User: The target is a YbaB/EbfC family nucleoid-associated protein from Actinomycetes.

Target sequence: MHADYERLTEEVRTLQTRMAEIRATADSDDGLISATVGGGGELIELWLDPRVYRTQDSGALAESITETIRQAARISQEEGLTIAASLLPPESTPDDTDLRFGPLLHRIDRRDGGR

Starting minibinder: SKSEAEREAEKAIRLARYIELLGRHIKKYMGDDEEIVEDFEKFLEGEEITAETFIEFLAKLYFKVAEKEKESGDPKFKKLMAPILVILAKVMSQ

Predicted starting complex, target first:
């Protein structure tokens, strides 16, 4: 039996519990839109100030709402990564918590390597 | 209420997103590590890509990256370990 595997399972379960409690909120630049998402990026609440109806461009409004939700999802993901970093085994090197990420494209070919 | 076929499609889409997310992190932090990139490419070439086989791959990758970090002391390896944990947590929760 692998003690390392048991530790990984415990880390994952702890992370699942803490991520389930994440609530991340973002506001649009003009403050008229607010979105709250959970740890999986799922939309929990969307708030629109009545002043959003001053625009005549429904496409622009939809784009702003979409971007606000994406901002909240990014905050949620950063919180999850911060929690995950805190669960890693300790080690002596500095900067082991610098785990912020941007999106990257990837060329992908696959193989099943399971046991 | 959603049909069984719709639920299965949603699961496949989520799994594909998690695999793509892993690929982005590998490219970002391990793009110059031929072994890790090849391991991922070989996983993608496999015919059986399921949540179970992906979880097995993630666990093996986690320990390989941890061992590389111990051997080199290079913090780039530890930078991949946190995303692996997050992806594991998401895939295992369904």
């Amino acid at each position: 039996m692998h003690a390392d595997y048991e530790r990984l399972t415990e880390e994952v379960r702890t992370l699942q519990t803490r991520m389930a409690e994440i609530r991340a909120t973002a506001d649009s630049d003009d403050g008229l839109i607010s979105a709250t998402v959970g740890g999986g990026g799922e939309l929990i609440e969307l708030w629109l100030d009545p002043r959003v109806y001053r625009t005549q461009d429904s496409g622009a409004l939809a784009e702003s709402i979409t971007e606000t939700i994406r901002q909240a999802a990014r905050i949620s993901q950063e919180e999850g990564l911060t929690i995950a970093a805190s669960l890693l085994p300790p080690e002596s090197t500095p900067d082991d918590t610098d785990l912020r990420f941007g999106p990257l494209l990837h060329r992908i070919d696959r193989r099943d390597g399971g046991r | 209420s959603k049909s069984e076929a719709e639920r299965e499609a949603e699961k496949a889409i989520r799994l594909a997103r998690y695999i793509e997310l892993l690929g982005r992190h590998i490219k970002k932090y391990m793009g110059d590590d031929e072994e890790i990139v090849e391991d991922f490419e070989k996983f993608l070439e496999g015919e059986e890509i399921t949540a179970e086989t992906f979880i097995e791959f993630l666990a093996k990758l986690y320990f390989k990256v941890a061992e590389k970090e111990k051997e080199s002391g290079d913090p780039k390896f530890k930078k991949l370990m946190a995303p692996i944990l997050v992806i594991l947590a998401k895939v295992m929760s369904q």

All structures and effects on binding here are a prediction model's presumably reasonable guesses, not measurements.

What do the binder changes E71K and K90L do as a first step?

Model: Predicted affinity rises, and this becomes the template. On the binder's fourth helix, L90 packs against target M19 as lysine did, and an uncharged, greasy side chain plausibly suits methionine better. Position 71, on the third helix, makes no lasting contact either way. The pose also shifts, so neither change gets sole credit.

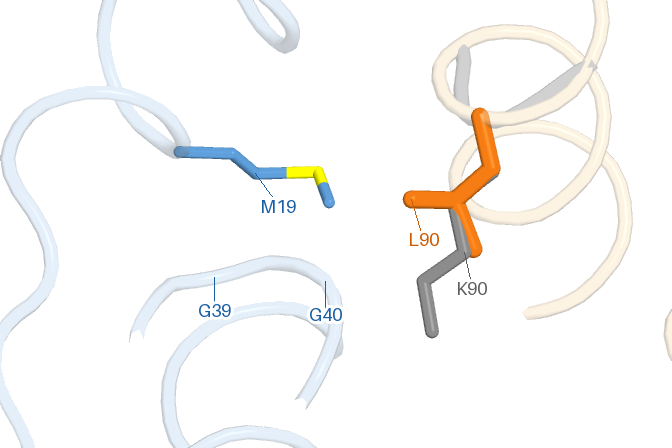
K90L beside target M19, G39 and G40, with the old side chain gray, the new one orange and target residues blue. Each close-up shows one of several predicted models, with close polar atoms joined by dashes; only those that persist from model to model count as bonds in the text.

User: What about F63K with L88F?

Model: That is a much poorer predicted binder, with no reliable pose. In the template, binder F63 lies against target D4, Y5 and L8, and binder L88 against target L8 and V12. Lysine may bring unwelcome charge to this patch, or phenylalanine too much bulk.

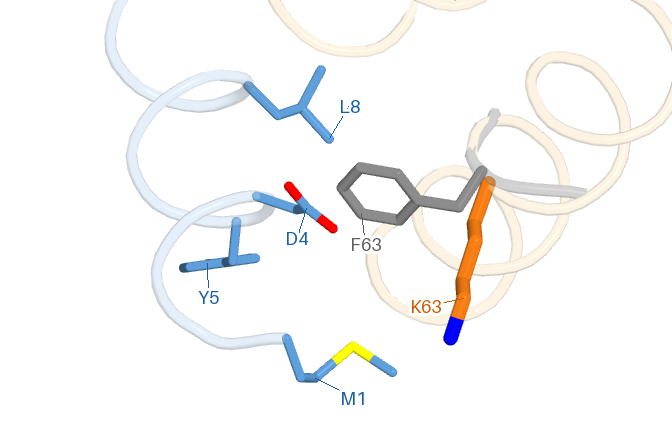
F63K laid onto the template's pose, near target D4, Y5 and L8.

User: And E69D with A82V?

Model: These are expected to hurt badly. The shorter D69 loses glutamate's hydrogen bonds to target S92. Binder A82 sat against target A84 and A85, whereas valine meets target L81, A85 and L88 in a shifted pose. Binder K78 also loses its hydrogen bond to the backbone of target P89. Valine's branch may push the helices out of register.

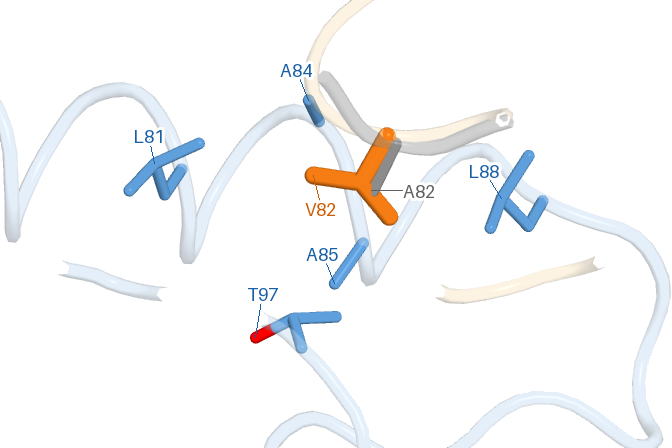
A82V near target L81, A84, A85 and L88, with the old binder laid onto the new pose.

User: How do P75L and K78Q fare?

Model: Predicted affinity falls steeply, and the binder cannot be placed with confidence. Binder P75 only grazes target E91, but K78 packs against it and hydrogen-bonds to the backbone of target P89 and P90. Glutamine is shorter and neutral, so it may not hold that loop.

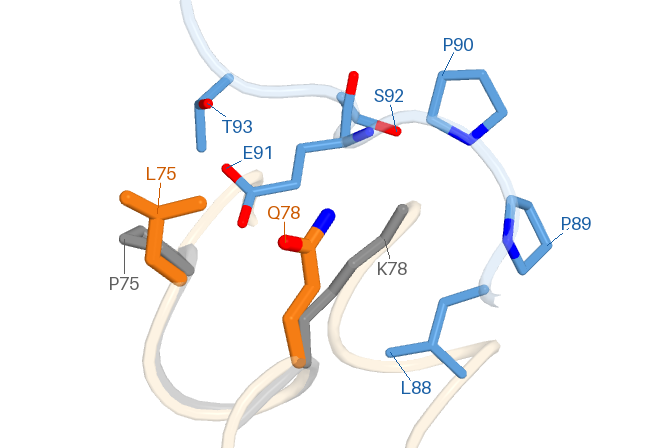
K78Q and P75L laid onto the template's pose, along target residues L88 to T93.

User: Suppose the step is Y62R, P75T and S93K.

Model: The result is a far poorer predicted binder with no dependable pose. Binder Y62 packs against target L8 and L88 while hydrogen-bonding to target E11. Arginine could pair with glutamate but probably replaces the ring's packing poorly. Binder P75 and S93 only brush the target.

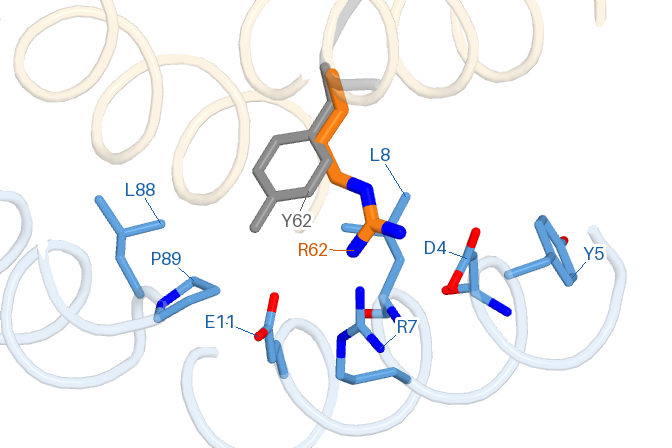
Y62R laid onto the template's pose, near target L8, E11 and L88.

User: What happens with A82P and A89G?

Model: Predicted affinity drops sharply, leaving no trustworthy pose. Both alanines face the target from the fourth helix: A82 meets target A84 and A85, while A89 touches target L15 and hydrogen-bonds through its backbone to target Q16. Proline can kink a helix and glycine can loosen it, so either could disturb this face.

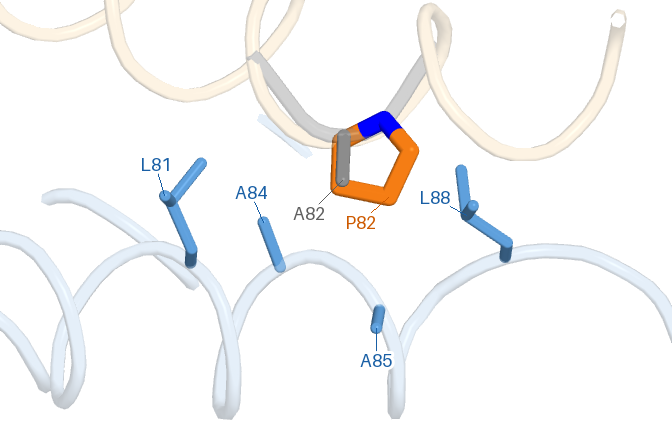
A82P laid onto the template's pose, near target L81, A84, A85 and L88.

User: Next, A59L, E69D and A89H?

Model: Together they are expected to hurt greatly, and the binder docks differently. Position 59 moves from the edge of target L8 to target Q77, G80 and L81. H89 leaves target L15 and Q16 for target A84, L87 and F101, and D69 again loses the bonds to target S92. Histidine may not fit where alanine did.

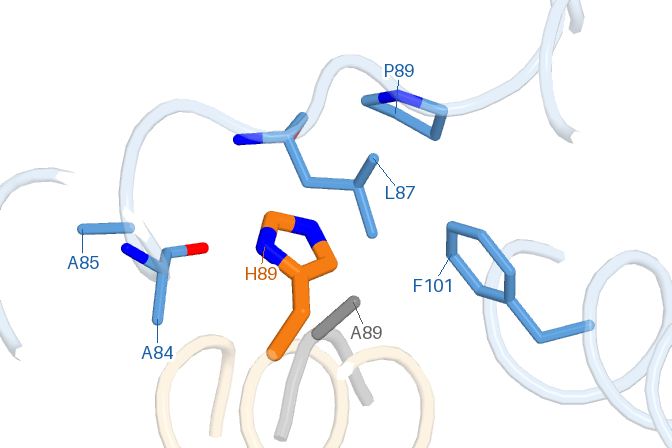
A89H near target A84, L87 and F101, with the old binder laid onto the new pose.

User: What do L21Q, Y62F and M92A give?

Model: They give a much poorer predicted binder in a shifted pose. Without the hydroxyl, binder F62 keeps target L8 but loses target E11 and L88. Binder A92 gives up methionine's packing on target V12, and A82 slips off target A84 and A85. Position 21, on the first helix, stays marginal. The two trimmed side chains are the likelier causes.

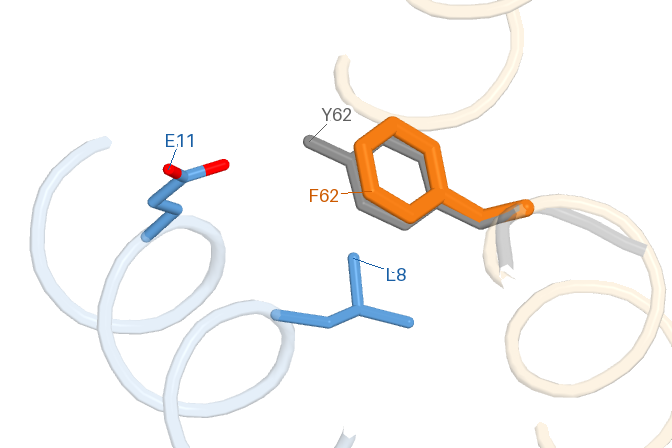
Y62F near target L8 and E11, with the old binder laid onto the new pose.

User: How about L85A with A89E?

Model: Predicted affinity falls a long way, and no pose is convincing. Binder L85 packs against target A84 and L88, which alanine would struggle to reach. Glutamate at 89 would also crowd a charge against target L15.

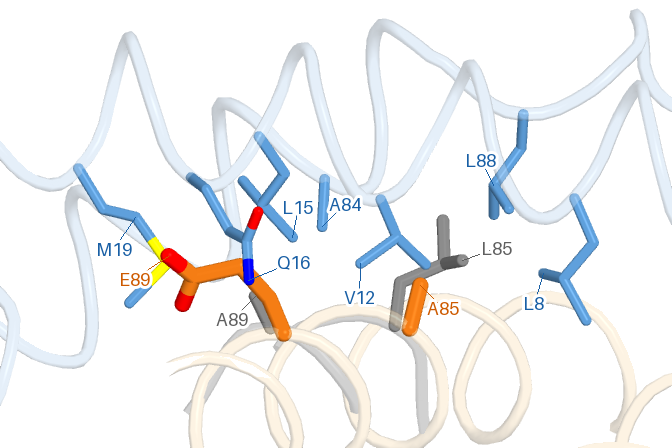
A89E and L85A laid onto the template's pose, near target L15, Q16, A84 and L88.

User: And M81L with A82E?

Model: This pair is expected to hurt severely, with the placement left uncertain. Binder M81 rests on target L88, and branched leucine may fit differently. Glutamate at 82 would put a long, charged side chain against target A84 and A85, where there seems to be little room.

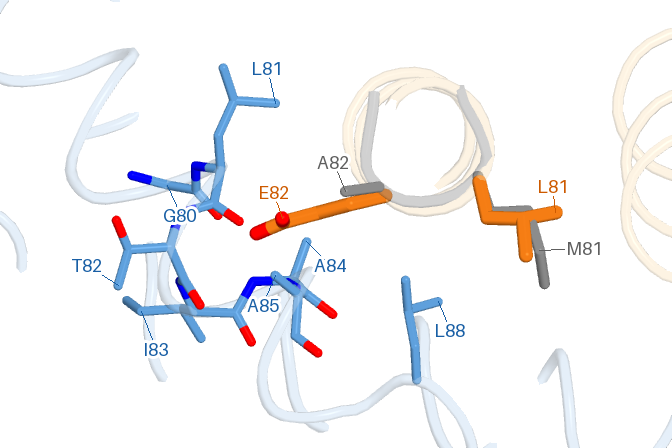
A82E and M81L laid onto the template's pose, near target A84, A85 and L88.

User: What follows from F63Y, K78L and A89Q?

Model: Predicted affinity plunges, and no reliable pose emerges. Leucine cannot make binder K78's hydrogen bonds to the target loop. Glutamine needs more space beside target L15, and tyrosine adds a hydroxyl near target D4, Y5 and L8. Any of these could be responsible.

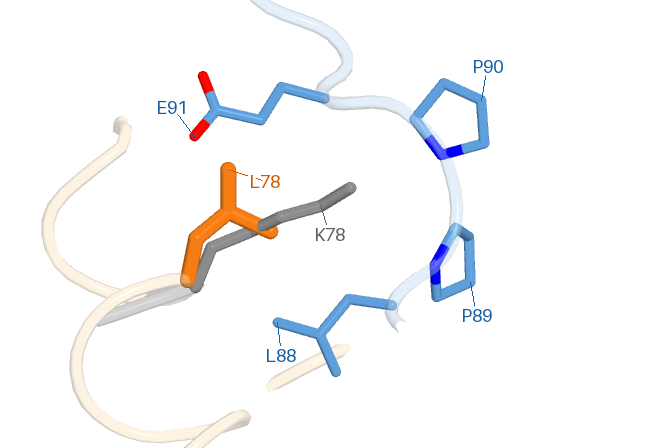
K78L laid onto the template's pose, near target L88, P89, P90 and E91.

User: What about L21Q with P83G?

Model: This is a better predicted binder and becomes the template. Position 21 skims target Q77 before and after, while position 83 goes from packing on target L81 to hardly touching it. The contacts do not explain the gain, though removing a proline may relax the fourth helix.

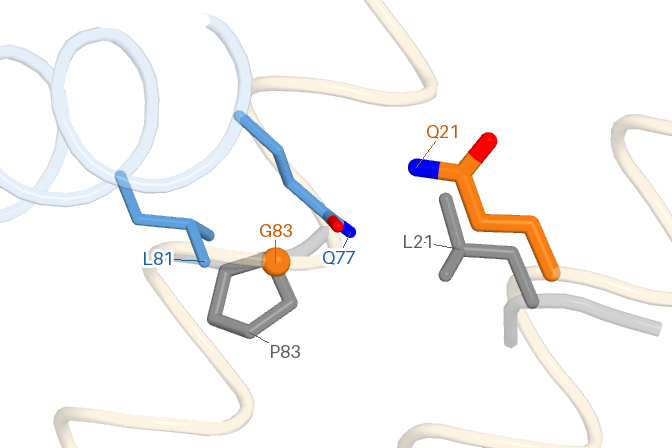
P83G and L21Q near target Q77 and L81.

User: From there, A59P, L85A and L90H?

Model: They are expected to hurt a great deal, and the pose becomes unreliable. Binder A59 now packs against target Y5, and proline there could distort the third helix. The other changes remove leucines, one from target A84 and L88 and one from target M19, probably thinning the hydrophobic face.

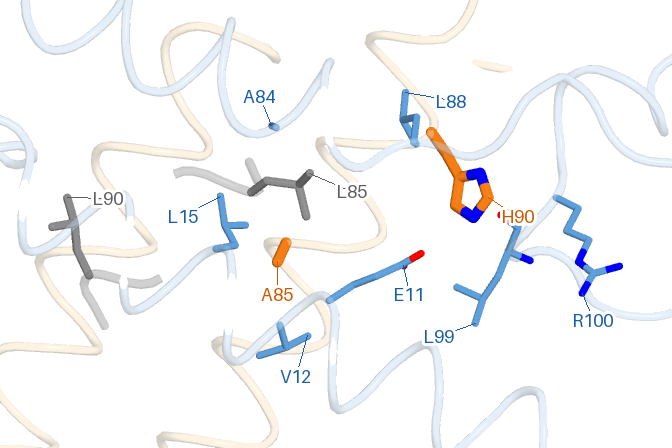
L85A and L90H with target residues including L15, A84 and L88.

User: How do F63L, E69K and L85I compare?

Model: Predicted affinity is far lower, with a shifted pose. Binder L63 keeps target D4 but loses Y5 and L8, and binder V86 leaves target M19. Yet I85 adds target E11, V12 and L15, and position 69, without a lasting contact in this template, gains a hydrogen bond to target P90's backbone. New contacts evidently need not make up for lost ones.

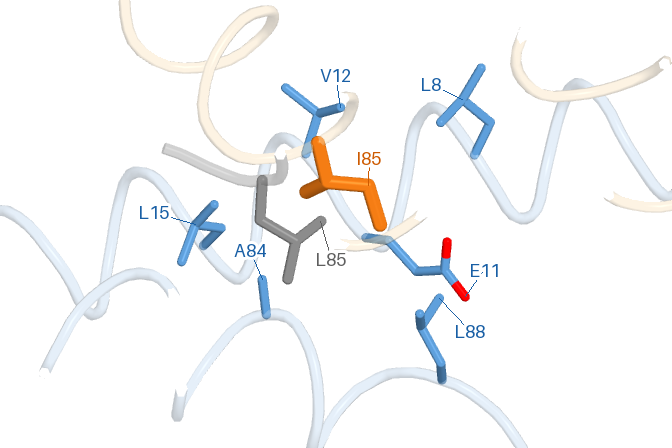
L85I among target E11, V12, L15, A84 and L88.

User: And Y62G with M92F?

Model: That makes a much poorer predicted binder, with no credible pose. Glycine removes both the packing against target L8 and L88 and the hydrogen bond to target E11. Binder M92 only grazes target V12 and Q16 here, so losing tyrosine seems the larger problem.

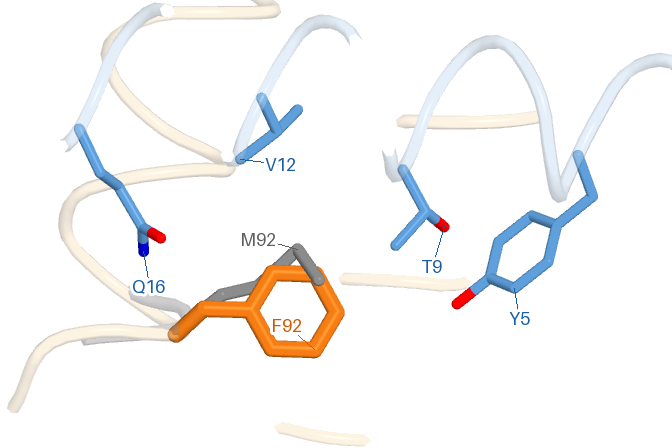
M92F laid onto the template's pose, near target V12 and Q16.

User: What do A59V, K70T and V86Y do?

Model: They are expected to help, and are carried into the template. Binder Y86 keeps valine's contacts with target M19 and L81 and extends to Q77 and G80, apparently filling space between the target's helices. Binder V59 adds target L8 to Y5, while position 70 stays peripheral. Binder L85 also trades target L88 for E11, V12 and L15. The credit cannot be divided among the changes.

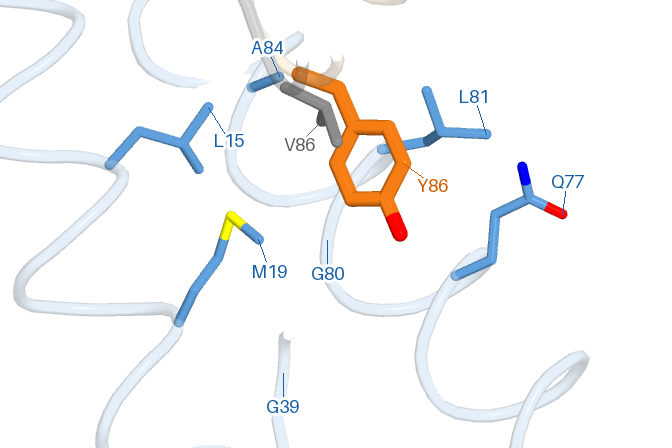
V86Y among target M19, Q77, G80 and L81.

User: What about L90V with S93H?

Model: Predicted affinity falls. Binder V90 scarcely reaches target M19, where leucine packed, and position 93 only brushes target Q16 either way. The shorter reach at 90 is the likelier cause.

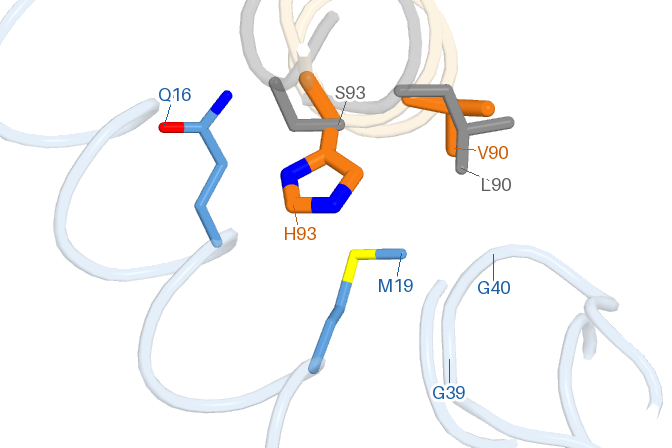
L90V and S93H near target Q16 and M19.

User: And F63H with L88S?

Model: This is a poorer predicted binder. Binder H63 retains target D4 but loses Y5 and L8, while S88 leaves target L8 and barely meets V12. Both side chains are smaller and more polar, which probably leaves this greasy patch poorly covered.

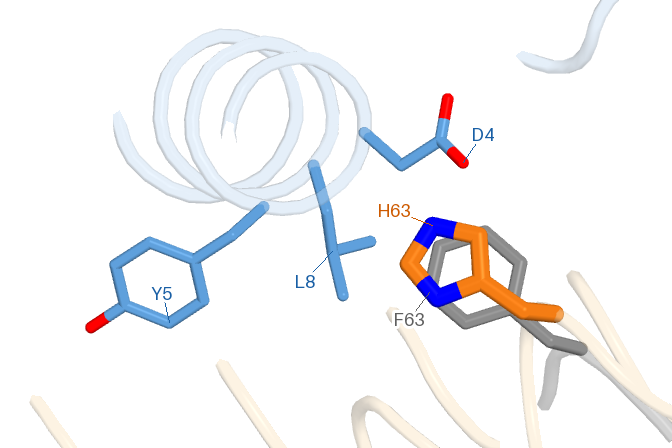
F63H near target D4, Y5 and L8.

User: Which design comes out best, and what does this target want?

Model: The best carries L21Q, A59V, K70T, E71K, P83G, V86Y and K90L. It is a far better predicted binder than the start, with a confidently modelled interface.

Final sequence: SKSEAEREAEKAIRLARYIEQLGRHIKKYMGDDEEIVEDFEKFLEGEEITAETFIEFLVKLYFKVAEKETKSGDPKFKKLMAGILYILALVMSQ

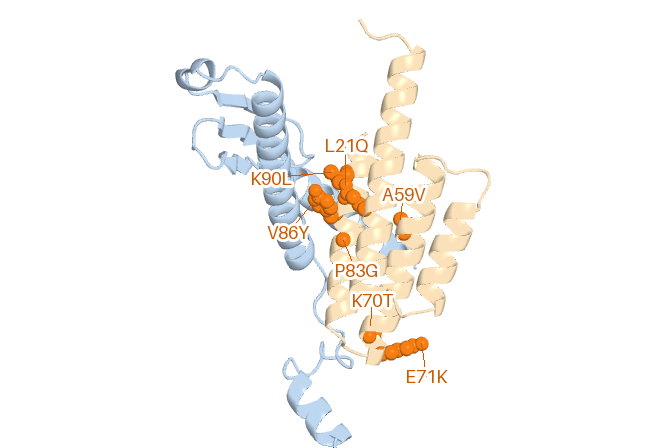
The final complex, with the target pale blue, the binder pale orange and side chains that differ from the start as orange spheres.

The predictions favor a mostly hydrophobic face on the binder's third and fourth helices, though every step combines changes, so single-position preferences are inferences. Binder V59, F63 and L88 cover the patch around target Y5, L8 and V12, with M92 alongside. Binder L85 lies between the target's helices, M81 meets target L88, and the larger Y86 and greasy L90 cover target M19.

For polar anchors, they favor binder Y62, whose ring packs while its hydroxyl bonds to target E11, and K78, which reaches the backbone of target P89. Binder positions 82 and 89 appear to need alanine, small and helix-forming, since every variant replacing either fares much worse.

The predictions argue against bulk or charge at those alanines, new prolines in the contacting helices, and smaller or more polar replacements for the aromatic residues and leucines that carry the interface.